Biochemist: Let's start with the two sequences. The target is a pentapeptide repeat-containing protein from Gammaproteobacteria, possibly one domain of it: MRNLFAPSLVGLRLQKSSFLFAKFRDCLFEETELRKSDFTESEFYNTEFRHCDLSRCDFSLTDGLDINHEINNISSMKIHQDAGFIILRRMGVIIS

Biochemist: The binder is an antibody Fv, numbered sequentially along each chain: VH: QVQLVESGAEVKKPGSSVKVSCKASGGNFDDLIISWVRQAPGRGLEWMGRFKLYRDTANYAQNFPGRVTITADKSTSTVYMELRSLTSDDTAVYYCARLYVNRYFLVWGQGTMVTVSS VL: AIRMTQSPSTLSASVGDRVTITCRASQTIDVYLAWYQQKPGKAPKLLIYDADVLHSGVPSRFSGSGSGTEFTLTISSLQPDDFATYYCQQGDPDYPLTFGQGTRLEIK

Biochemist: What does the site look like?

Structural biologist: It is strongly charged. Glu30, Glu31, Glu33, Asp53 and Glu70 supply acid, while Arg13, Arg35, Lys36, Arg50 and Arg56 supply base. His51, Ile71 and a polar patch of Asn72, Asn73 and Ser75 complete it. VH covers the acidic stretch and the asparagines; VL sits nearer Arg13 and Arg35. Every structure and every verdict on binding here is computed; nothing was measured. Each step alters the parent sequence, meaning the best design so far, and replaces it only if predicted to be better.

Biochemist: The first step pairs VH Y54E with VH V101A. Tyr54, in CDR-H2, packs on the target's Glu30, Glu31 and His51 and hydrogen-bonds to Glu31. Val101, in CDR-H3, packs on Asn72 and Asn73. Up, down or flat for predicted binding?

Structural biologist: Down, by a large margin. Glu54 now packs on and salt-bridges Arg50, and Ala101 keeps only Asn73. The likely problem is a negative side chain placed beside Glu30 and Glu31, along with a smaller contact at 101. The prediction can't divide the blame.

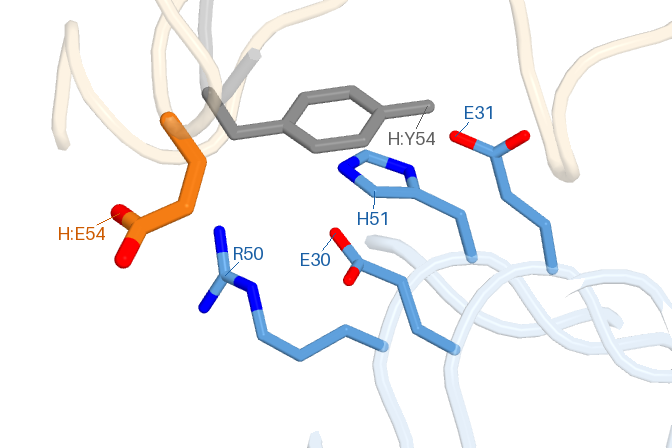
VH Y54E near target residues Glu30, Glu31, Arg50 and His51, with the old side chain gray, the new one orange and the target blue. Only one of the repeated predictions is pictured each time, with dashes for its possible hydrogen bonds; the description keeps to bonds found in a majority of the models.

Biochemist: Next come VH Y100T and VL D92Y. Tyr100, in CDR-H3, packs on Asn72 and Asn73, and its side chain hydrogen-bonds to the backbone of Asn72. Asp92, in CDR-L3, salt-bridges Arg13. Is the pair a favourable change for predicted binding?

Structural biologist: Neutral, neither favourable nor harmful, so the parent sequence stays. Neither new residue holds a steady contact. VL Tyr49 does gain packing on Ser75, and VL Pro93 on Glu33, which may offset the losses. VL Asp94 also still salt-bridges Arg13, so Asp92 may be partly redundant.

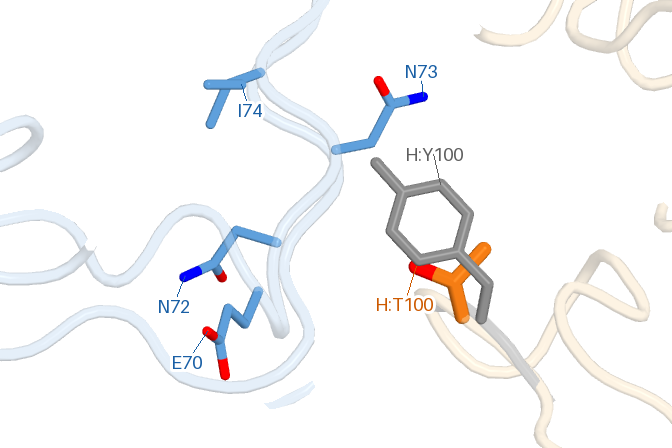
VH Y100T beside target residues Glu70, Asn72, Asn73 and Ile74.

Biochemist: Now two neighbours in CDR-L1, VL V31L and VL Y32E. Val31 only grazes Arg35, and Tyr32 lies loosely against Gln15, Glu33, Arg35 and Asp53. Briefly, what happens to predicted binding?

Structural biologist: The pair impairs it, plainly. Leu31 packs on Arg35, but Glu32 sits close to the target's Glu33, and like charges repel. That is the likelier cost, though the two changes come together.

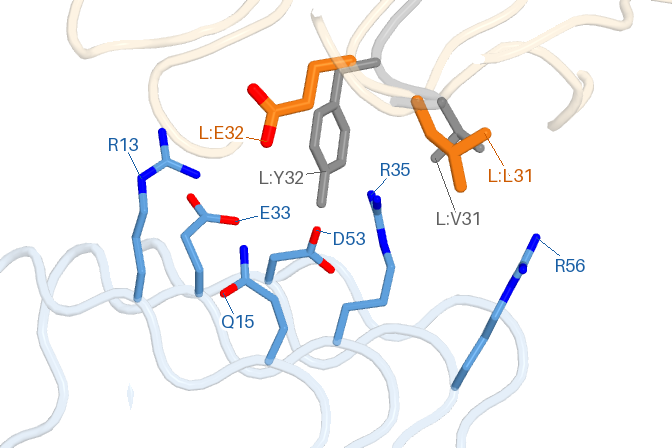
VL V31L and Y32E with target residues Arg13, Gln15, Glu33, Arg35, Asp53 and Arg56.

Biochemist: At the same CDR-L1 position, take VL Y32I, this time with VL D92S. Tyr32 makes those loose contacts, and Asp92 has its salt bridge to Arg13. In which direction does the model shift affinity?

Structural biologist: Upward; affinity is predicted to rise. Both changes are carried forward in a new parent sequence. Neither Ile32 nor Ser92 touches the target steadily, yet Pro93 gains packing on Glu33. The contacts explain little here. One inference is that the interface can spare Asp92's charge while Asp94 still pairs with Arg13.

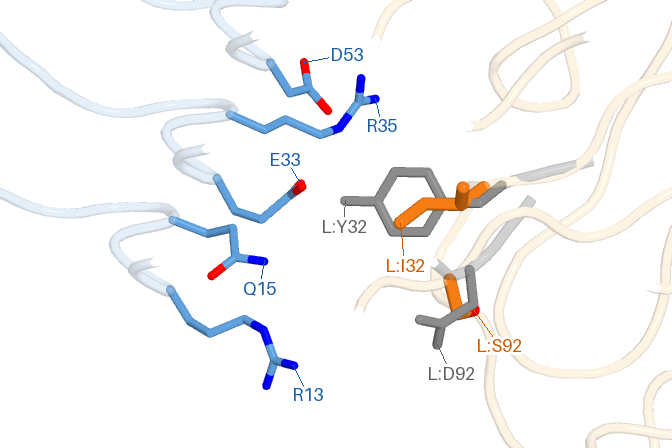
VL Y32I and D92S near target residues Arg13, Gln15, Glu33, Arg35 and Asp53.

Biochemist: With Ile32 and Ser92 in place, consider VH I33L and VL V31F. Ile33, in CDR-H1, packs on His51; Val31 grazes Arg35. Is this variant predicted to be the better binder?

Structural biologist: No, it is predicted to be far worse. Leu33 still packs on His51, and Phe31 gains packing on Arg35, but Pro93 loses its contact with Glu33. The listed contacts don't account for so large a drop. Perhaps the bulk of phenylalanine disturbs its surroundings.

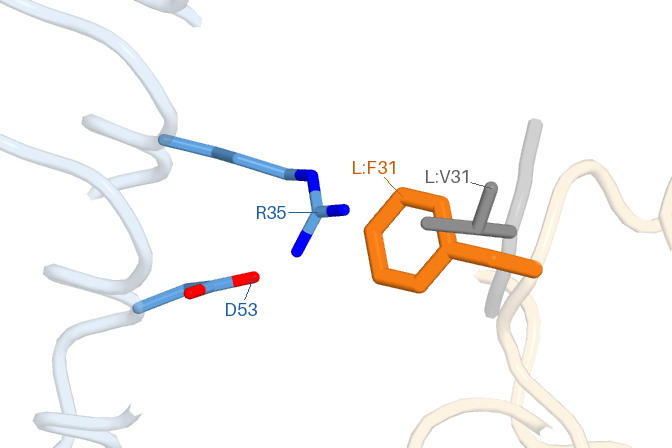
VL V31F next to target residues Arg35 and Asp53.

Biochemist: The next step is VH K52R with VH R103F. Lys52, in CDR-H2, packs on and salt-bridges Glu31. Arg103, in CDR-H3, salt-bridges Glu33 and Asp53. Does the pair improve predicted affinity?

Structural biologist: No, predicted affinity drops sharply. Arg52 reproduces lysine's contacts with Glu31, whereas Phe103 merely brushes Glu33. Phenylalanine has no charge to offer two acids, which is the likelier cause, but K52R isn't cleared.

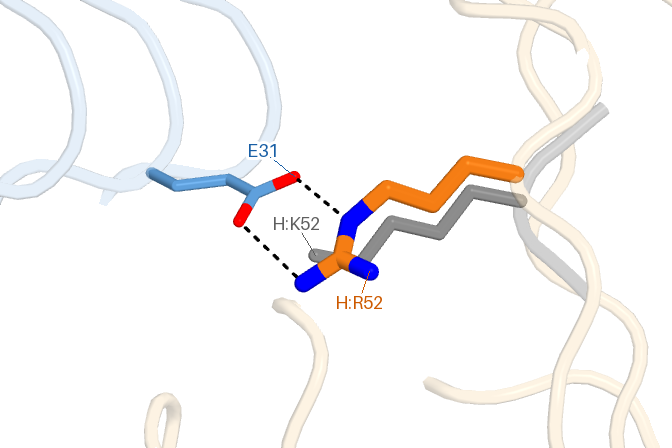
VH K52R facing target residue Glu31.

Biochemist: Then VH I33R and VL D50R, two arginines at once. Ile33 packs on His51, and Asp50, in CDR-L2, hydrogen-bonds to Asn73. Up, down or flat?

Structural biologist: Down, and heavily, by prediction. The model finds no reliable placement for this variant, so its new contacts can't be read. A plausible reason is that Arg50 brings positive charge to a part of VL that faces Arg35.

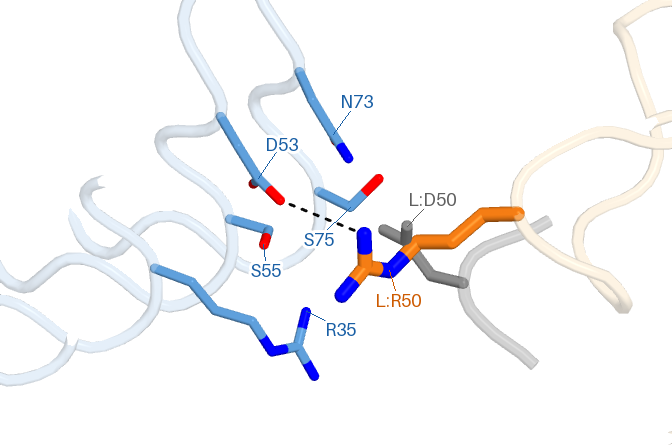
VL D50R with target residues Arg35, Asp53, Ser55, Asn73 and Ser75.

Biochemist: Position 50 returns with a smaller residue: VL D50T, alongside VL Y49T. Tyr49, a framework residue, touches Asn73 and Ser75 lightly, and Asp50 hydrogen-bonds to Asn73. Is that favourable for predicted binding?

Structural biologist: No, it is strongly unfavourable. Thr49 loses steady contact and Thr50 only skims Asn73. Threonine is polar but lacks aspartate's charge, and at 49 it lacks tyrosine's reach. Either loss could matter.

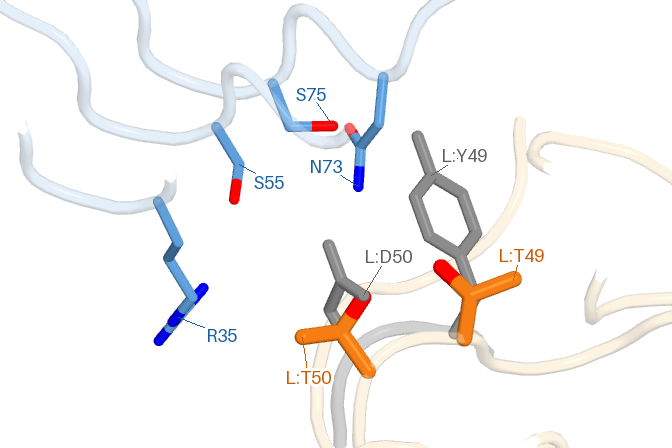
VL Y49T and D50T near target residues Arg35, Ser55, Asn73 and Ser75.

Biochemist: Now VH R98I with VL D50W. The side chain of Arg98, in CDR-H3, hydrogen-bonds to the backbone of Glu70; Asp50 still bonds to Asn73. Briefly, the effect on predicted binding?

Structural biologist: It is impaired, by a wide margin. Again the predicted pose is too uncertain to interpret contact by contact. Both changes remove a charged side chain, and tryptophan is far bulkier than aspartate, so a poor fit at 50 is possible.

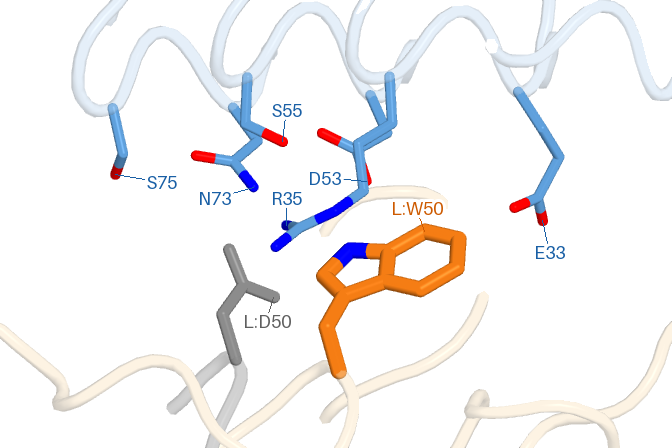
VL D50W among target residues Glu33, Arg35, Asp53, Ser55, Asn73 and Ser75.

Biochemist: Two VL changes follow, V31I and P93S. Val31 grazes Arg35, while Pro93, in CDR-L3, packs on Glu33. Which way does predicted affinity move?

Structural biologist: Downward, by a plain amount. Ile31 packs on Arg35 and Tyr49 gains a hydrogen bond to Ser75, but Ser93 has only a glancing contact with Glu33. The smaller serine probably gives up useful packing, although V31I shares the step.

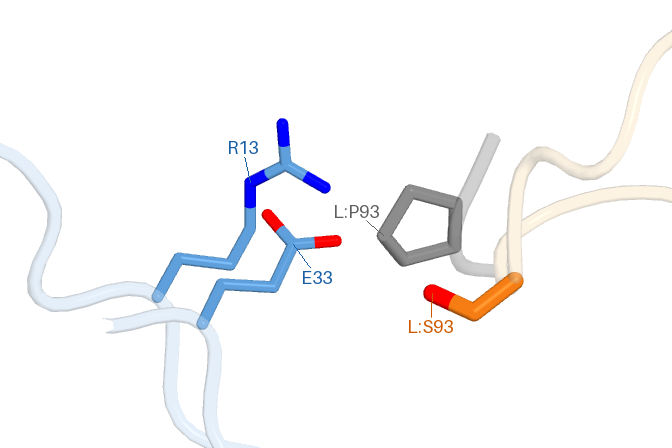
VL P93S beside target residues Arg13 and Glu33.

Biochemist: Pro93 changes again in VL P93T, joined by VH N102K. Asn102, in CDR-H3, lies at the edge of Glu31, and Pro93 packs on Glu33. Is the variant predicted to be the better binder?

Structural biologist: No, it is predicted to be worse. Lys102 packs on and salt-bridges Glu31, but Thr93 has no steady contact. Elsewhere, Lys52 loses packing on Glu31, Tyr54 loses packing on Arg50, and Asp94 loses its salt bridge to Arg13. One new charge pair apparently doesn't repay those losses.

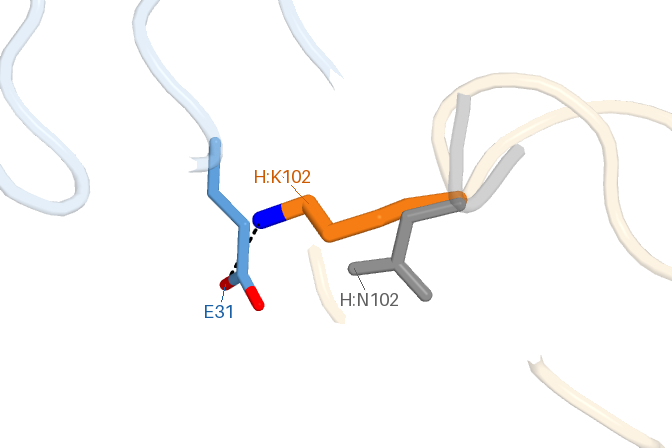
VH N102K close to target residue Glu31.

Biochemist: Next, VH K52D and VL D94Y. Lys52 packs on and salt-bridges Glu31, and Asp94, in CDR-L3, salt-bridges Arg13. Does this improve predicted affinity?

Structural biologist: No, predicted affinity falls a long way, and the modelled pose isn't dependable. The chemistry suggests why: Asp52 would face acidic Glu30 and Glu31, and Tyr94 cannot form a salt bridge with Arg13.

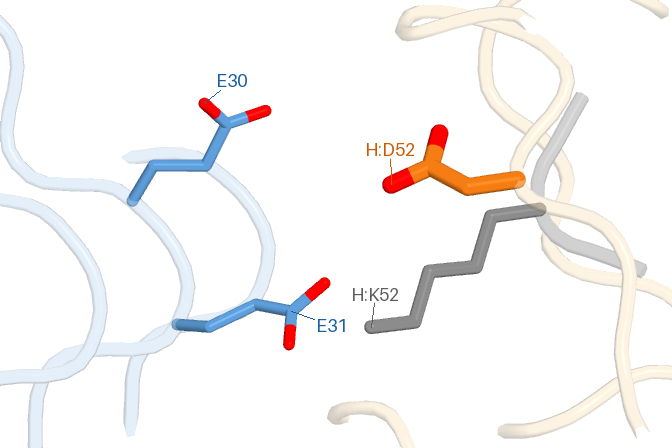
VH K52D by target residues Glu30 and Glu31.

Biochemist: VH R98P comes with VL V31I. Arg98 has its side-chain hydrogen bond to the Glu70 backbone, and Val31 its slight touch on Arg35. Up, down or flat?

Structural biologist: Flat, by prediction, so neither change is kept. Pro98 has no steady contact, but the backbone of VH Gln1 now hydrogen-bonds to Glu70, and Tyr100 packs on Glu70 and Ile71. Ile31 packs on Arg35, while Val101 loses Asn72. Replacement contacts probably balance the missing one.

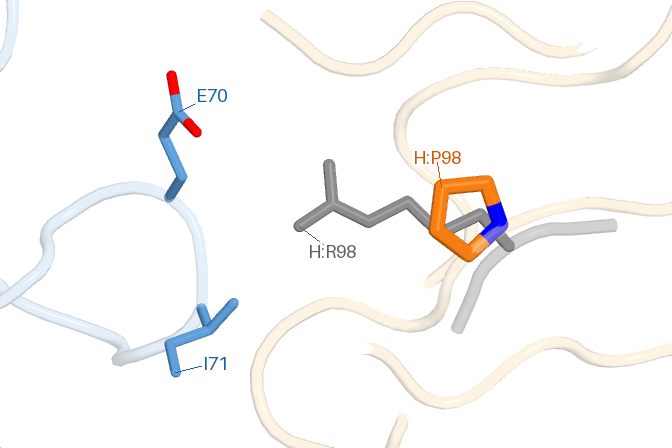
VH R98P with target residues Glu70 and Ile71.

Biochemist: Two CDR-H3 changes now, VH Y100L and VH N102D. Tyr100 packs on Asn72 and Asn73 and bonds to the Asn72 backbone; Asn102 just reaches Glu31. Is the pair favourable for predicted binding?

Structural biologist: Yes, favourable, and both join the parent sequence. Leu100 rests only lightly on Glu70, Ile71, Asn72 and Asn73, and Asp102 has no steady contact. Lys52 also loses packing on Glu31. In return, Val101 packs on His51, VL Tyr49 packs on Ser75 and Asp50 hydrogen-bonds to Ser75. Those gains may explain the result, but only in part.

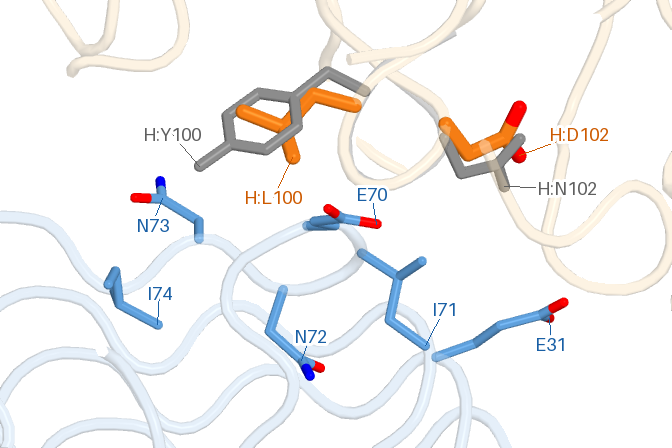
VH Y100L and N102D near target residues Glu31, Glu70, Ile71, Asn72, Asn73 and Ile74.

Biochemist: From that new parent sequence, take VH L100N and VL D50L. Leu100 makes its light contacts, and Asp50 now salt-bridges Arg35 and hydrogen-bonds to Asn73 and Ser75. Briefly, what does this do to predicted binding?

Structural biologist: It impairs it severely, and the pose is again unreliable. Leucine can neither pair with Arg35 nor hydrogen-bond through its side chain, so losing Asp50 is a likely cause. L100N may contribute.

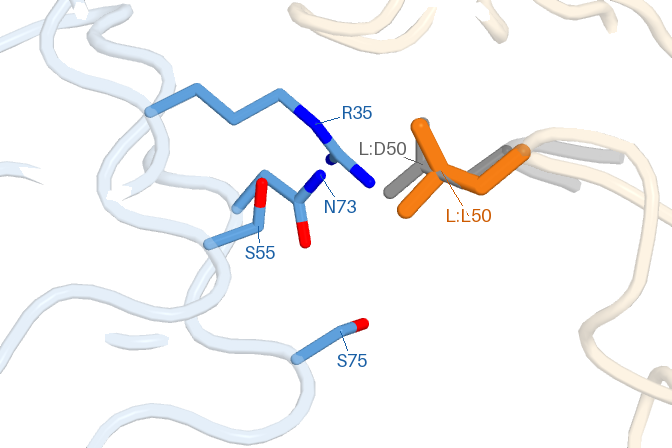
VL D50L with target residues Arg35, Ser55, Asn73 and Ser75.

Biochemist: Then VH R103K and VL V31D. Arg103 salt-bridges Glu33 and Asp53, and Val31 barely meets Arg35. Which way does predicted affinity shift?

Structural biologist: Upward; affinity is predicted to rise, and both changes are kept. Lys103 retains both salt bridges, though it also sits near the like charge of Arg35. Asp31 salt-bridges Arg35, Lys36 and Arg56, and neighbouring VL Asp30 pairs with Lys36. Ile33 loses packing on His51. Negative charge facing a basic cluster is the likely gain.

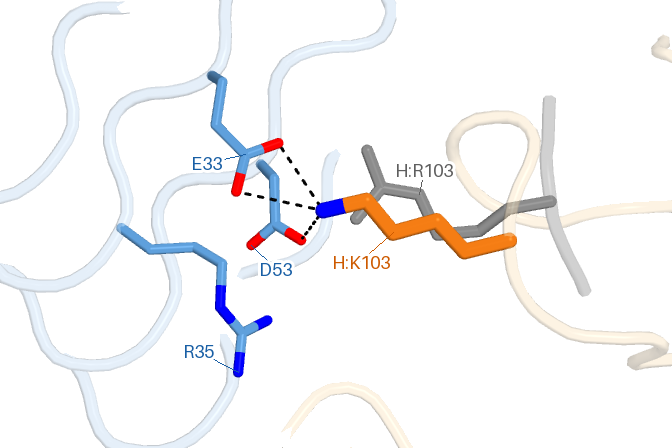
VH R103K facing target residues Glu33, Arg35 and Asp53.

Biochemist: So which design stands as the overall best?

Structural biologist: This last one, predicted to be far better than the start. It carries Y100L, N102D and R103K in VH, and V31D, Y32I and D92S in VL: VH: QVQLVESGAEVKKPGSSVKVSCKASGGNFDDLIISWVRQAPGRGLEWMGRFKLYRDTANYAQNFPGRVTITADKSTSTVYMELRSLTSDDTAVYYCARLLVDKYFLVWGQGTMVTVSS VL: AIRMTQSPSTLSASVGDRVTITCRASQTIDDILAWYQQKPGKAPKLLIYDADVLHSGVPSRFSGSGSGTEFTLTISSLQPDDFATYYCQQGSPDYPLTFGQGTRLEIK

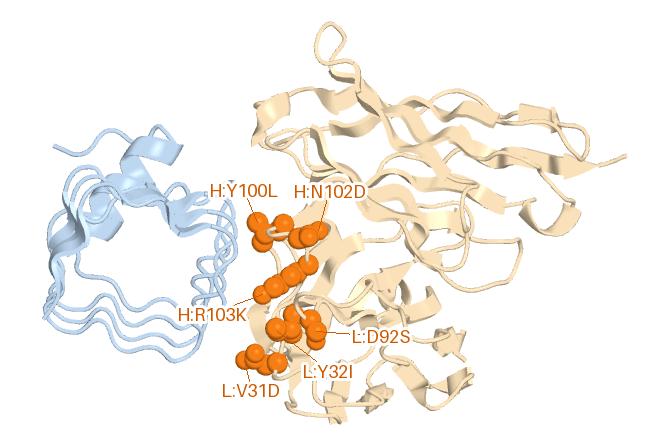
The whole final complex, target pale blue and binder pale orange, with side chains that differ from the start shown as orange spheres.

Biochemist: What does this target want from a binder?

Structural biologist: Above all, the predictions favor matching its charges. On VH, that means basic side chains at 52, 55 and 103 for Glu30, Glu31, Glu33 and Asp53. Lysine serves at 103, while phenylalanine there belongs to a sharply worse pair. Position 55 was never varied. Tyr54 is worth keeping, since it reaches both Glu31 and His51.

Biochemist: And on VL?

Structural biologist: Acids at 31, 50 and 94, facing Arg35, Lys36, Arg56 and Arg13. At 31, leucine, isoleucine and phenylalanine all pack on Arg35, yet no step containing them is predicted to improve binding; the aspartate step is. Asp50 looks most worth protecting: arginine, threonine, tryptophan and leucine each appear in a far worse pair. Pro93 also seems useful against Glu33, as serine and threonine both accompany losses.

Biochemist: Where is there freedom?

Structural biologist: VL 92 tolerates serine, and VL 32 accepts isoleucine, whereas glutamate at 32 comes with a loss. VH 100 accepts leucine. VH 98 is ambiguous: proline comes out flat, isoleucine in a poor pair. VH Ile33 is best left alone, on present evidence.

Biochemist: What should be avoided?

Structural biologist: Acids beside Glu30, Glu31 or Glu33, bases beside Arg35, and swaps that trade a working salt bridge for bulk. Because every step joins two changes, these remain leanings of the model, and single changes would test them better.